An asparagine, polar amid leucine, alanine, valine and isoleucine side chains, marked the middle of the helical binding site on the target, an EexN family lipoprotein from Moraxella.

Target sequence: MKLINMILIGAAITAVTGCQYQPRSSEYYRANLEQAQKDEQKCQQMRASGKEPNAVLAKNCRIAHDILLRRANAGVAAAIKNS

The starting binder was a 126-residue nanobody: EVQLVESGGGLVQAGGSLRLFCAASGFTVSDYVMAWLRQAPGKRREWVADIFRNGSILYADSVKDRFTISRDNAKNTVSLQMNSLKPEDTAIYFCARIDLDKGYNLLDFKVTGIYWGQGTQVTVSS

Backbone model:
């Protein structure tokens, strides 16, 4: 009587390699300012090379830009108040 | 030499409108963060609105939807359209150039200078 060792391998999910960006929220970028800068720079670099970011990355970049801009402006407003 | 000259202030009834102008010389307004500030009697100077080099615009909550900042690069001017004016808007209004120590790095910069003119008085009567 031979024991058959069969390891059931679940169905392999083929990852789609064409979409590597996760949607990000305003809350995410407020907590991750360095990532906001990296994502915005990525969009700027793509557009400078003639490439349009995909819909997910483009939306992420708009959110990241708004968070960075509002944070920078808070610094400007504080400097004015203390001048 | 850097100069900022504000104009267009005056006396207006509540609910009225004024347009302020800022003539800049000695620099190009589109190369800097340009701002409108105001100082009411007995209060500290406060930010009202600004326009960043890339054209991004922000407003203080107290003036949002009533005030509009704009930039005219051909005339080297900045303007502030003020609508639905309230007595609380009574102040001396200043046009300002804001200098940053780093180029266009929104995350890591310091304000290294703030330059403004003599200001223009806006008085809103009830």
């Amino acid at each position: 009587m031979k024991l058959i060792n069969m390891i059931l391998i679940g169905a392999a999910i083929t990852a789609v390699t064409g979409c590597q960006y996760q949607p990000r929220s305003s809350e995410y970028y407020r907590a991750n300012l360095e990532q906001a800068q990296k994502d915005e720079q990525k969009c700027q670099q793509m557009r400078a090379s003639g490439k349009e970011p995909n819909a997910v990355l483009a939306k992420n970049c708009r959110i990241a830009h708004d968070i960075l801009l509002r944070r920078a402006n808070a610094g400007v407003a504080a400097a004015i108040k203390n001048s | 030499e850097v100069q900022l000259v504000e104009s267009g202030g005056g006396l207006v009834q509540a609910g009225g409108s004024l347009r302020l102008f800022c003539a800049a010389s000695g620099f190009t307004v589109s190369d800097y963060v340009m701002a409108w500030l105001r100082q009411a009697p007995g209060k500290r100077r406060e930010w009202v609105a600004d326009i960043f080099r890339n054209g991004s615009i922000l407003y203080a909550d107290s003036v949002k939807d009533r005030f509009t900042i704009s930039r005219d690069n051909a005339k080297n001017t900045v303007s502030l359209q003020m609508n639905s004016l309230k007595p609380e808007d009574t102040a001396i209004y200043f046009c300002a150039r804001i200098d940053l120590d780093k180029g266009y790095n929104l995350l890591d910069f310091k304000v290294t200078g703030i330059y403004w003119g003599q200001g223009t008085q806006v008085t809103v009567s009830s």

All structures and binding outcomes here were computed, and no affinity measurement supports them. Residues were numbered sequentially along each chain rather than by an antibody scheme.

In the starting model, the binder's CDR2 lay against target His65, Leu69, Arg70 and the central Asn73. CDR3 covered the nonpolar stretch from target Leu68 to Ile80 and reached across to Gln37, while framework residues met the target's C-terminal end.

The S56D swap was predicted to be affinity-enhancing. In CDR2, Ser56 had hydrogen-bonded to target His65 and rested against Leu69. Aspartate kept both interactions and added packing against the histidine, a plausible partner for a carboxylate. Framework Arg45 also gained a hydrogen bond to target Ser83. This mutant became the current lead.

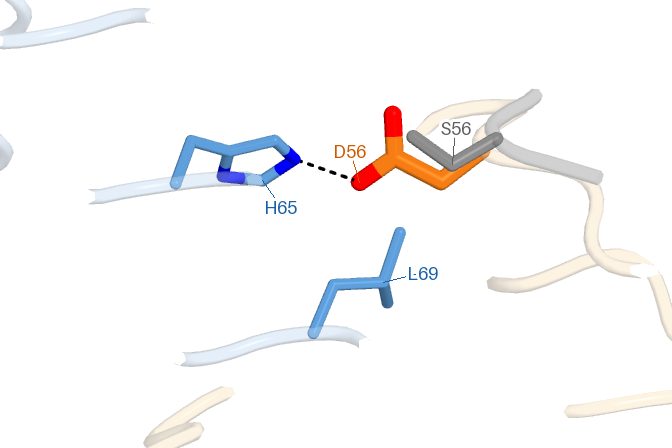
S56D beside target His65 and Leu69, with the old side chain in gray, the new one in orange and target residues in blue. The close-ups each come from a single predicted structure, whose polar contacts are dashed; a bond that most other predictions lack is treated as absent in the text.

Grafting L106Y onto the current lead left its modelled grip on the target about the same. In CDR3, tyrosine retained the leucine's contacts with target Leu68 and Leu69 and added Ala72, while binder Arg45 lost its bond to Ser83. The surface appeared to accommodate a ring without rewarding it, and Leu106 stayed.

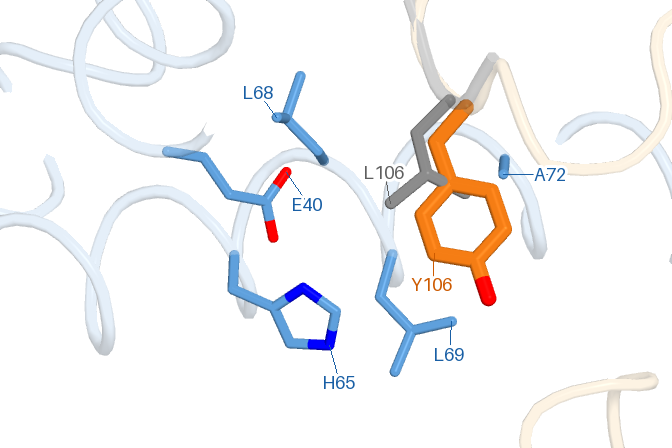
L106Y with target His65, Leu68, Leu69 and Ala72.

The F52W mutant was expected to bind more avidly than the current lead. Phe52 in CDR2 had touched target Leu69 and Asn73. Tryptophan extended that coverage to Ala72 and Val76 and formed a hydrogen bond with Asn73. An indole combines a broad nonpolar face with an NH donor, which probably suited an amide in hydrophobic surroundings. The swap was carried forward.

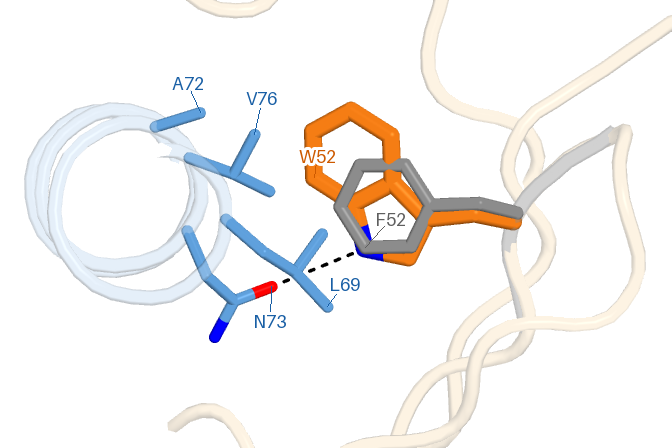
F52W with target Leu69, Ala72, Asn73 and Val76.

The D108N mutant's affinity was estimated to be close to that of the current lead. Neither side chain at this CDR3 position made lasting contact with the target, which may explain why removing the charge mattered little. Asp108 was retained.

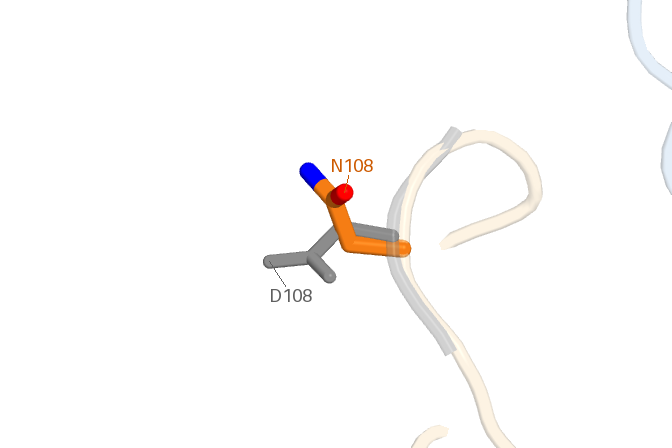
D108N, with no target residue near enough to be drawn.

The prediction for L58H was strongly affinity-reducing. Histidine in CDR2 met the same target residues as leucine had: Leu69, Arg70 and Asn73. Elsewhere, packing was lost between binder Trp52 and target Asn73 and between binder Arg44 and target Lys81, although the backbone of binder Leu107 gained a hydrogen bond to Arg71. A polar ring may have fitted this patch poorly and disturbed the tryptophan. The swap was dropped.

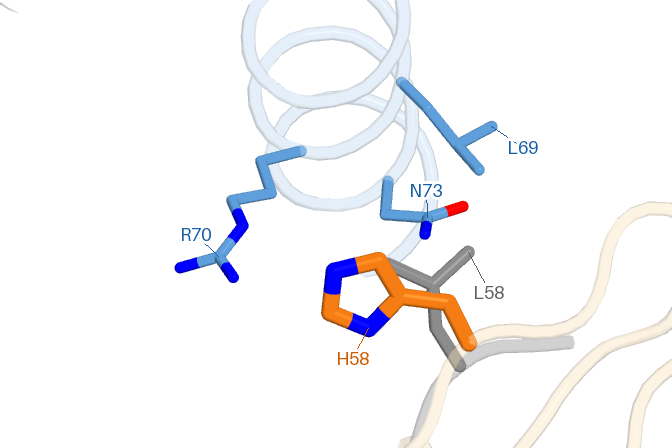
L58H with target Leu69, Arg70 and Asn73.

Adding W52R/I98V/L106F to the current lead greatly loosened its computed grip. Arg52 kept only target Leu69 from the tryptophan's footprint. In CDR3, the shorter Val98 held target Val76 but no longer reached Ile80, and Phe106 gave up Leu69. Binder Asp50 gained a hydrogen bond to Asn73, while binder Asn105 lost its bond to Gln37. Thinner nonpolar coverage was a likely cause, but no single swap could be blamed, and none was kept.

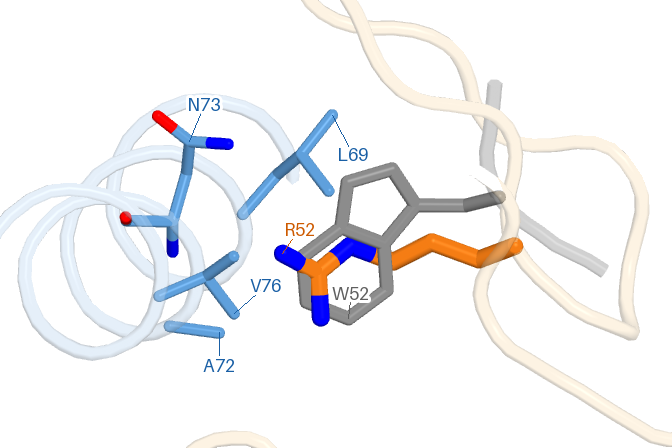
W52R with target Leu69, Ala72, Asn73 and Val76.

The I98P/Y104E/I114G mutant was predicted to bind far less avidly than the current lead. Among these CDR3 residues, Ile98 had covered target Val76 and Ile80, Ile114 had covered Ala79 and Ile80, and Tyr104 had lacked a stable partner. The mutant could not be placed reliably, so its contacts were unknown. Proline and glycine may have both removed packing surface and altered the loop's shape. The set was discarded.

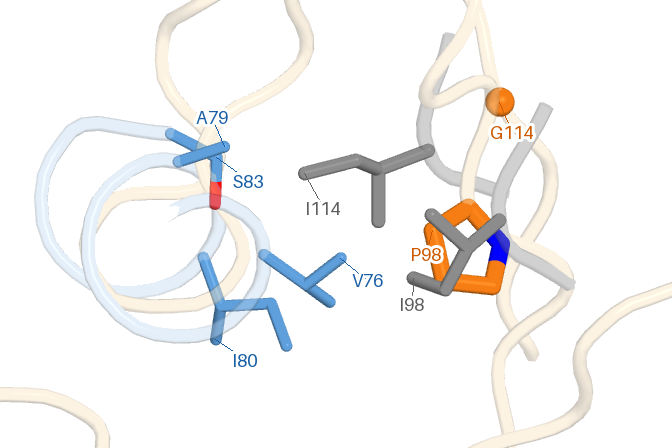
I98P and I114G laid onto the earlier design's pose, near target Val76, Ala79, Ile80 and Ser83.

Estimated affinity for D56S/L106M/F109R was far lower than that of the current lead. The binder shifted on the target, leaving Ser56 only grazing His65. In CDR3, Leu106 had lain against target Leu68, Leu69 and Ala72, and Phe109 against Ala72 and Val76, but neither replacement held a consistent contact. The effects of the swaps could not be separated, and the current lead stood.

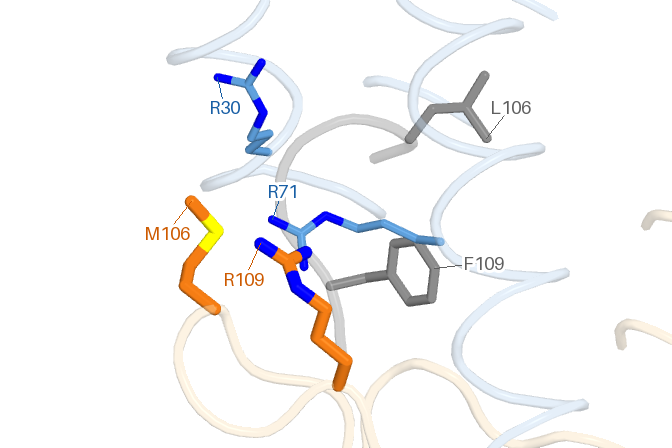
L106M and F109R near target Arg30 and Arg71, with the old binder laid onto the new pose.

The V33L/F109A/G113K combination was computed to be affinity-enhancing. In CDR1, binder Leu33 reached target Val76, which the shorter valine had not steadily touched. In CDR3, Ala109 surrendered the phenylalanine's contacts with target Ala72 and Val76, and position 113 remained disengaged. Binder Leu107 also lost target Leu68, and binder Ile114 lost Ala79. The new leucine may have compensated for the missing ring, but the contacts did not fully explain the gain or assign it to one swap. All three entered the current lead.

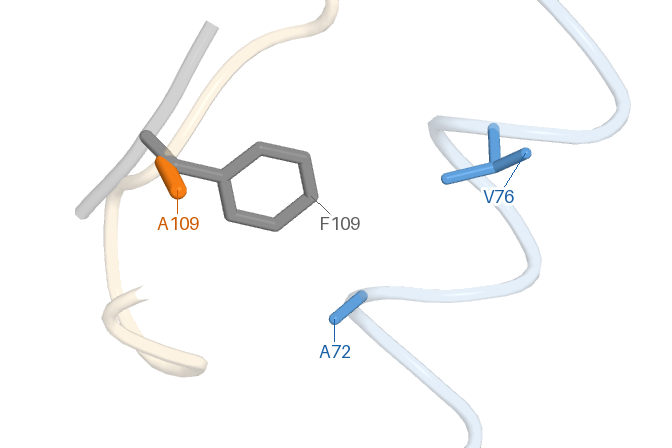
F109A with target Ala72 and Val76.

Grafting D50Q onto the current lead loosened its predicted grip. Asp50 in CDR2 had only brushed target Asn73, whereas glutamine hydrogen-bonded to it. Binder Trp52, however, lost both its bond and its packing with that asparagine. Glutamine seemed to compete with the tryptophan, at a cost that restored CDR3 contacts with target Leu68 and Ala79 did not offset. Asp50 stayed.

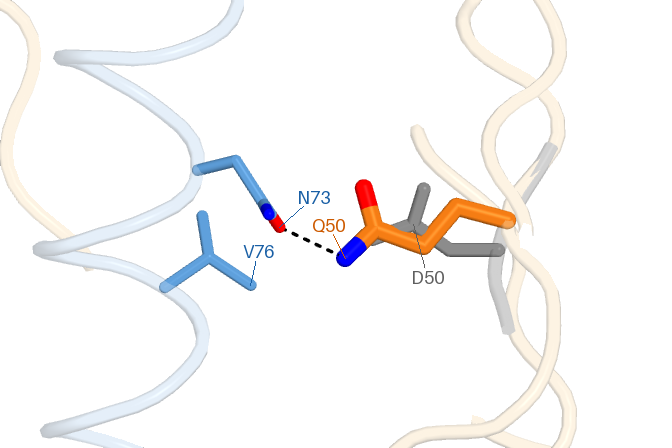
D50Q with target Asn73 and Val76.

The L106I mutant was expected to bind less avidly than the current lead. Isoleucine kept target Leu68 and Ala72 but lost Leu69, although binder Trp52 picked up Ala72 and binder Leu107 picked up Leu68. Leucine and the tolerated tyrosine had both reached Leu69, suggesting that branching next to the backbone was a poorer shape here. The swap was not adopted.

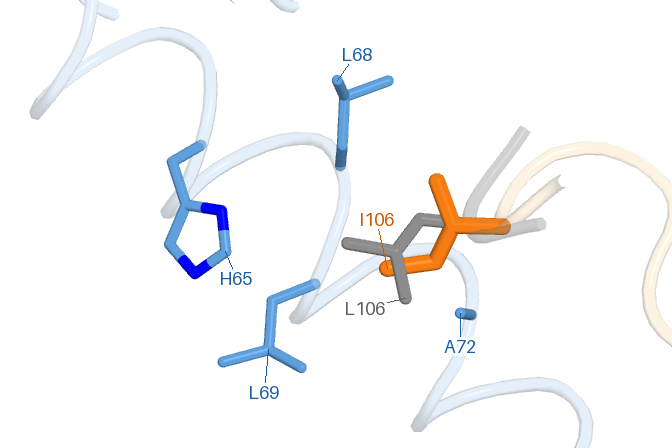
L106I with target His65, Leu68, Leu69 and Ala72.

The N54D/D56N/L58A mutant's affinity was estimated to be far below that of the current lead. In CDR2, position 54 lost its marginal contact with target His65, and Asn56 still bonded to that histidine but left Leu69. Ala58 touched Leu69 without reaching Arg70 or Asn73. Further along the helix, binder Leu33 and Trp52 lost target Val76, and binder Ile98 lost Ile80. The swaps together may have unsettled the wider interface, and none was retained.

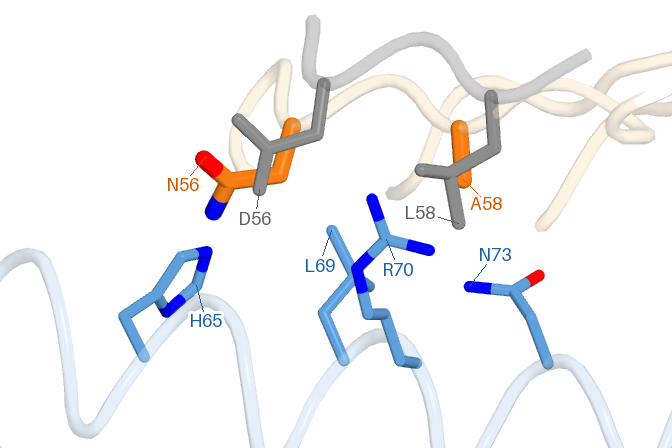
D56N and L58A with target His65, Leu69, Arg70 and Asn73.

On its own, D56N was predicted to be affinity-reducing. Asparagine preserved both the hydrogen bond to target His65 and the packing against Leu69, so the contacts did not account for the decline. Because aspartate outranked both serine and asparagine, its negative charge probably contributed, perhaps through a partly protonated histidine. Asp56 was kept.

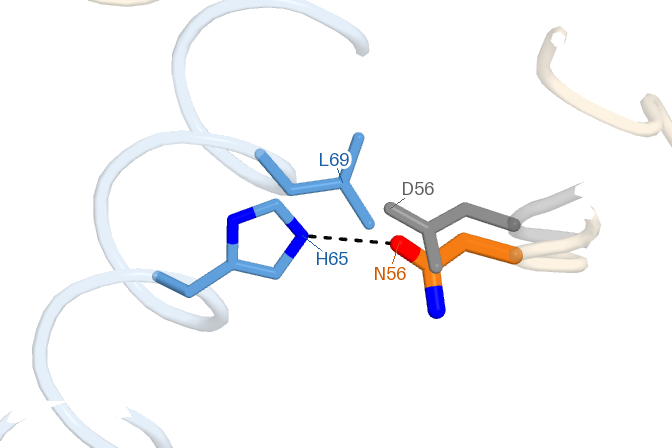
D56N with target His65 and Leu69.

Introducing L33M into the current lead left its modelled grip essentially unchanged. Methionine in CDR1 lay against target Val76 as leucine had, while target Ala72 gained contact with binder Trp52 and lost it with binder Leu106. Either nonpolar side chain appeared long enough for this position, and leucine remained.

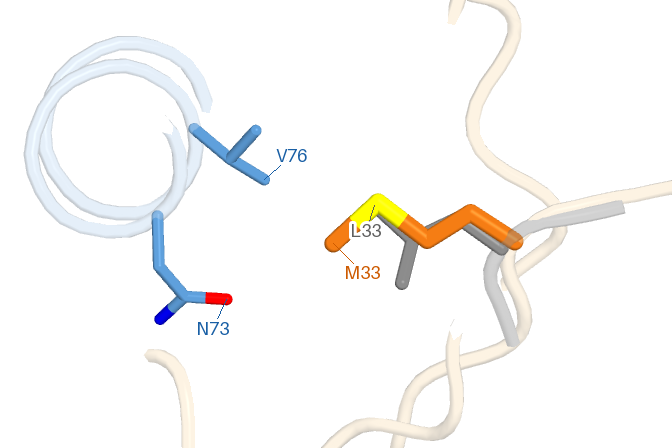
Binder swap L33M with target Asn73 and Val76.

The L58R mutant was expected to bind far less avidly than the current lead. Leucine had spanned target Leu69, Arg70 and Asn73, but no dependable binding arrangement emerged with arginine. Repulsion from Arg70 was possible, although the similar result with histidine suggested a broader preference for a nonpolar side chain. The swap was rejected.

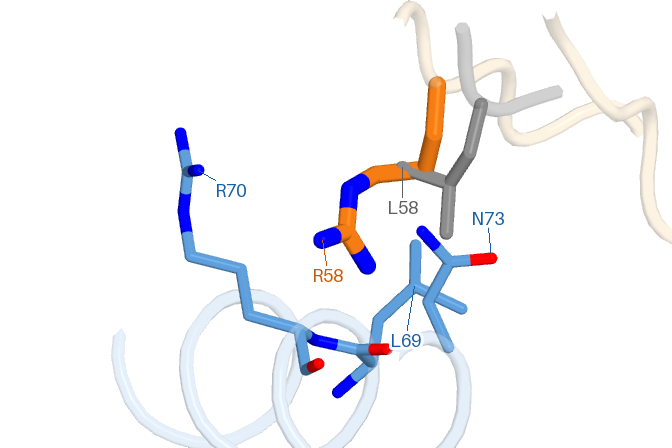
L58R with target Leu69, Arg70 and Asn73.

Affinity for L106I/L107Y/I114V was estimated to be lower than that of the current lead. In CDR3, Ile106 retained only target Leu69, and Tyr107 kept Gln37 while exchanging target Leu33 for Leu68. Val114 fell short of target Ile80, which binder Ile98 also lost. Since L106I had been unfavorable alone, the cost of the other two swaps was uncertain. The current lead was unchanged.

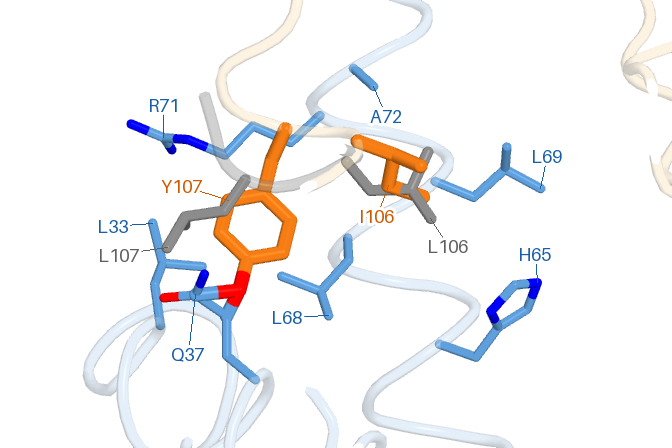
L107Y and L106I with target Leu33, Gln37, Leu68, Leu69 and Ala72.

The best design overall carried V33L/F52W/S56D/F109A/G113K. Its interface was modelled with confidence, and its predicted binding was far better than that of the start.

Final sequence: EVQLVESGGGLVQAGGSLRLFCAASGFTVSDYLMAWLRQAPGKRREWVADIWRNGDILYADSVKDRFTISRDNAKNTVSLQMNSLKPEDTAIYFCARIDLDKGYNLLDAKVTKIYWGQGTQVTVSS

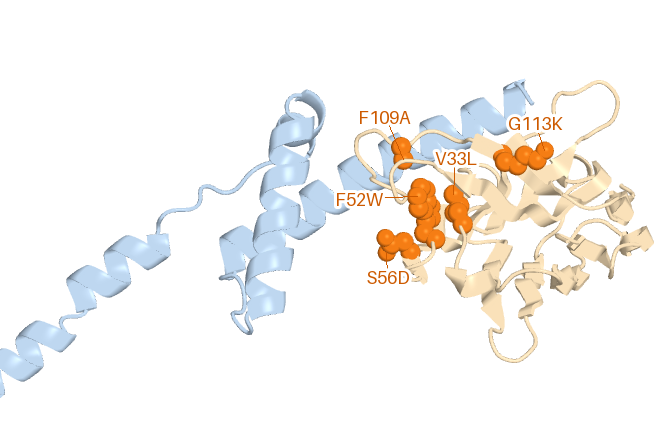
The final complex, with the target in pale blue, the binder in pale orange and side chains that differ from the start as orange spheres.

Taken together, the predictions favored nonpolar coverage of the target helix from Leu68 to Ile80, with matched partners for its polar residues. The clearest preferences lay in the binder's CDR2: tryptophan at 52 to cover and hydrogen-bond target Asn73, aspartate at 56 beside His65, and leucine at 58 against Leu69 and Arg70. Leucine or tyrosine suited binder position 106, and leucine or methionine served equally at 33. Binder Ile98 and Ile114 joined framework Leu37 and Trp47 around target Ile80, though none was tested alone. A ring at binder position 109 was dispensable, at least alongside V33L and G113K.

The predictions disfavored histidine or arginine at binder position 58, a neutral residue at 56, isoleucine at 106, and a glutamine at 50 that could compete for target Asn73. Combinations that shortened the side chains facing target Ile80 also fared poorly.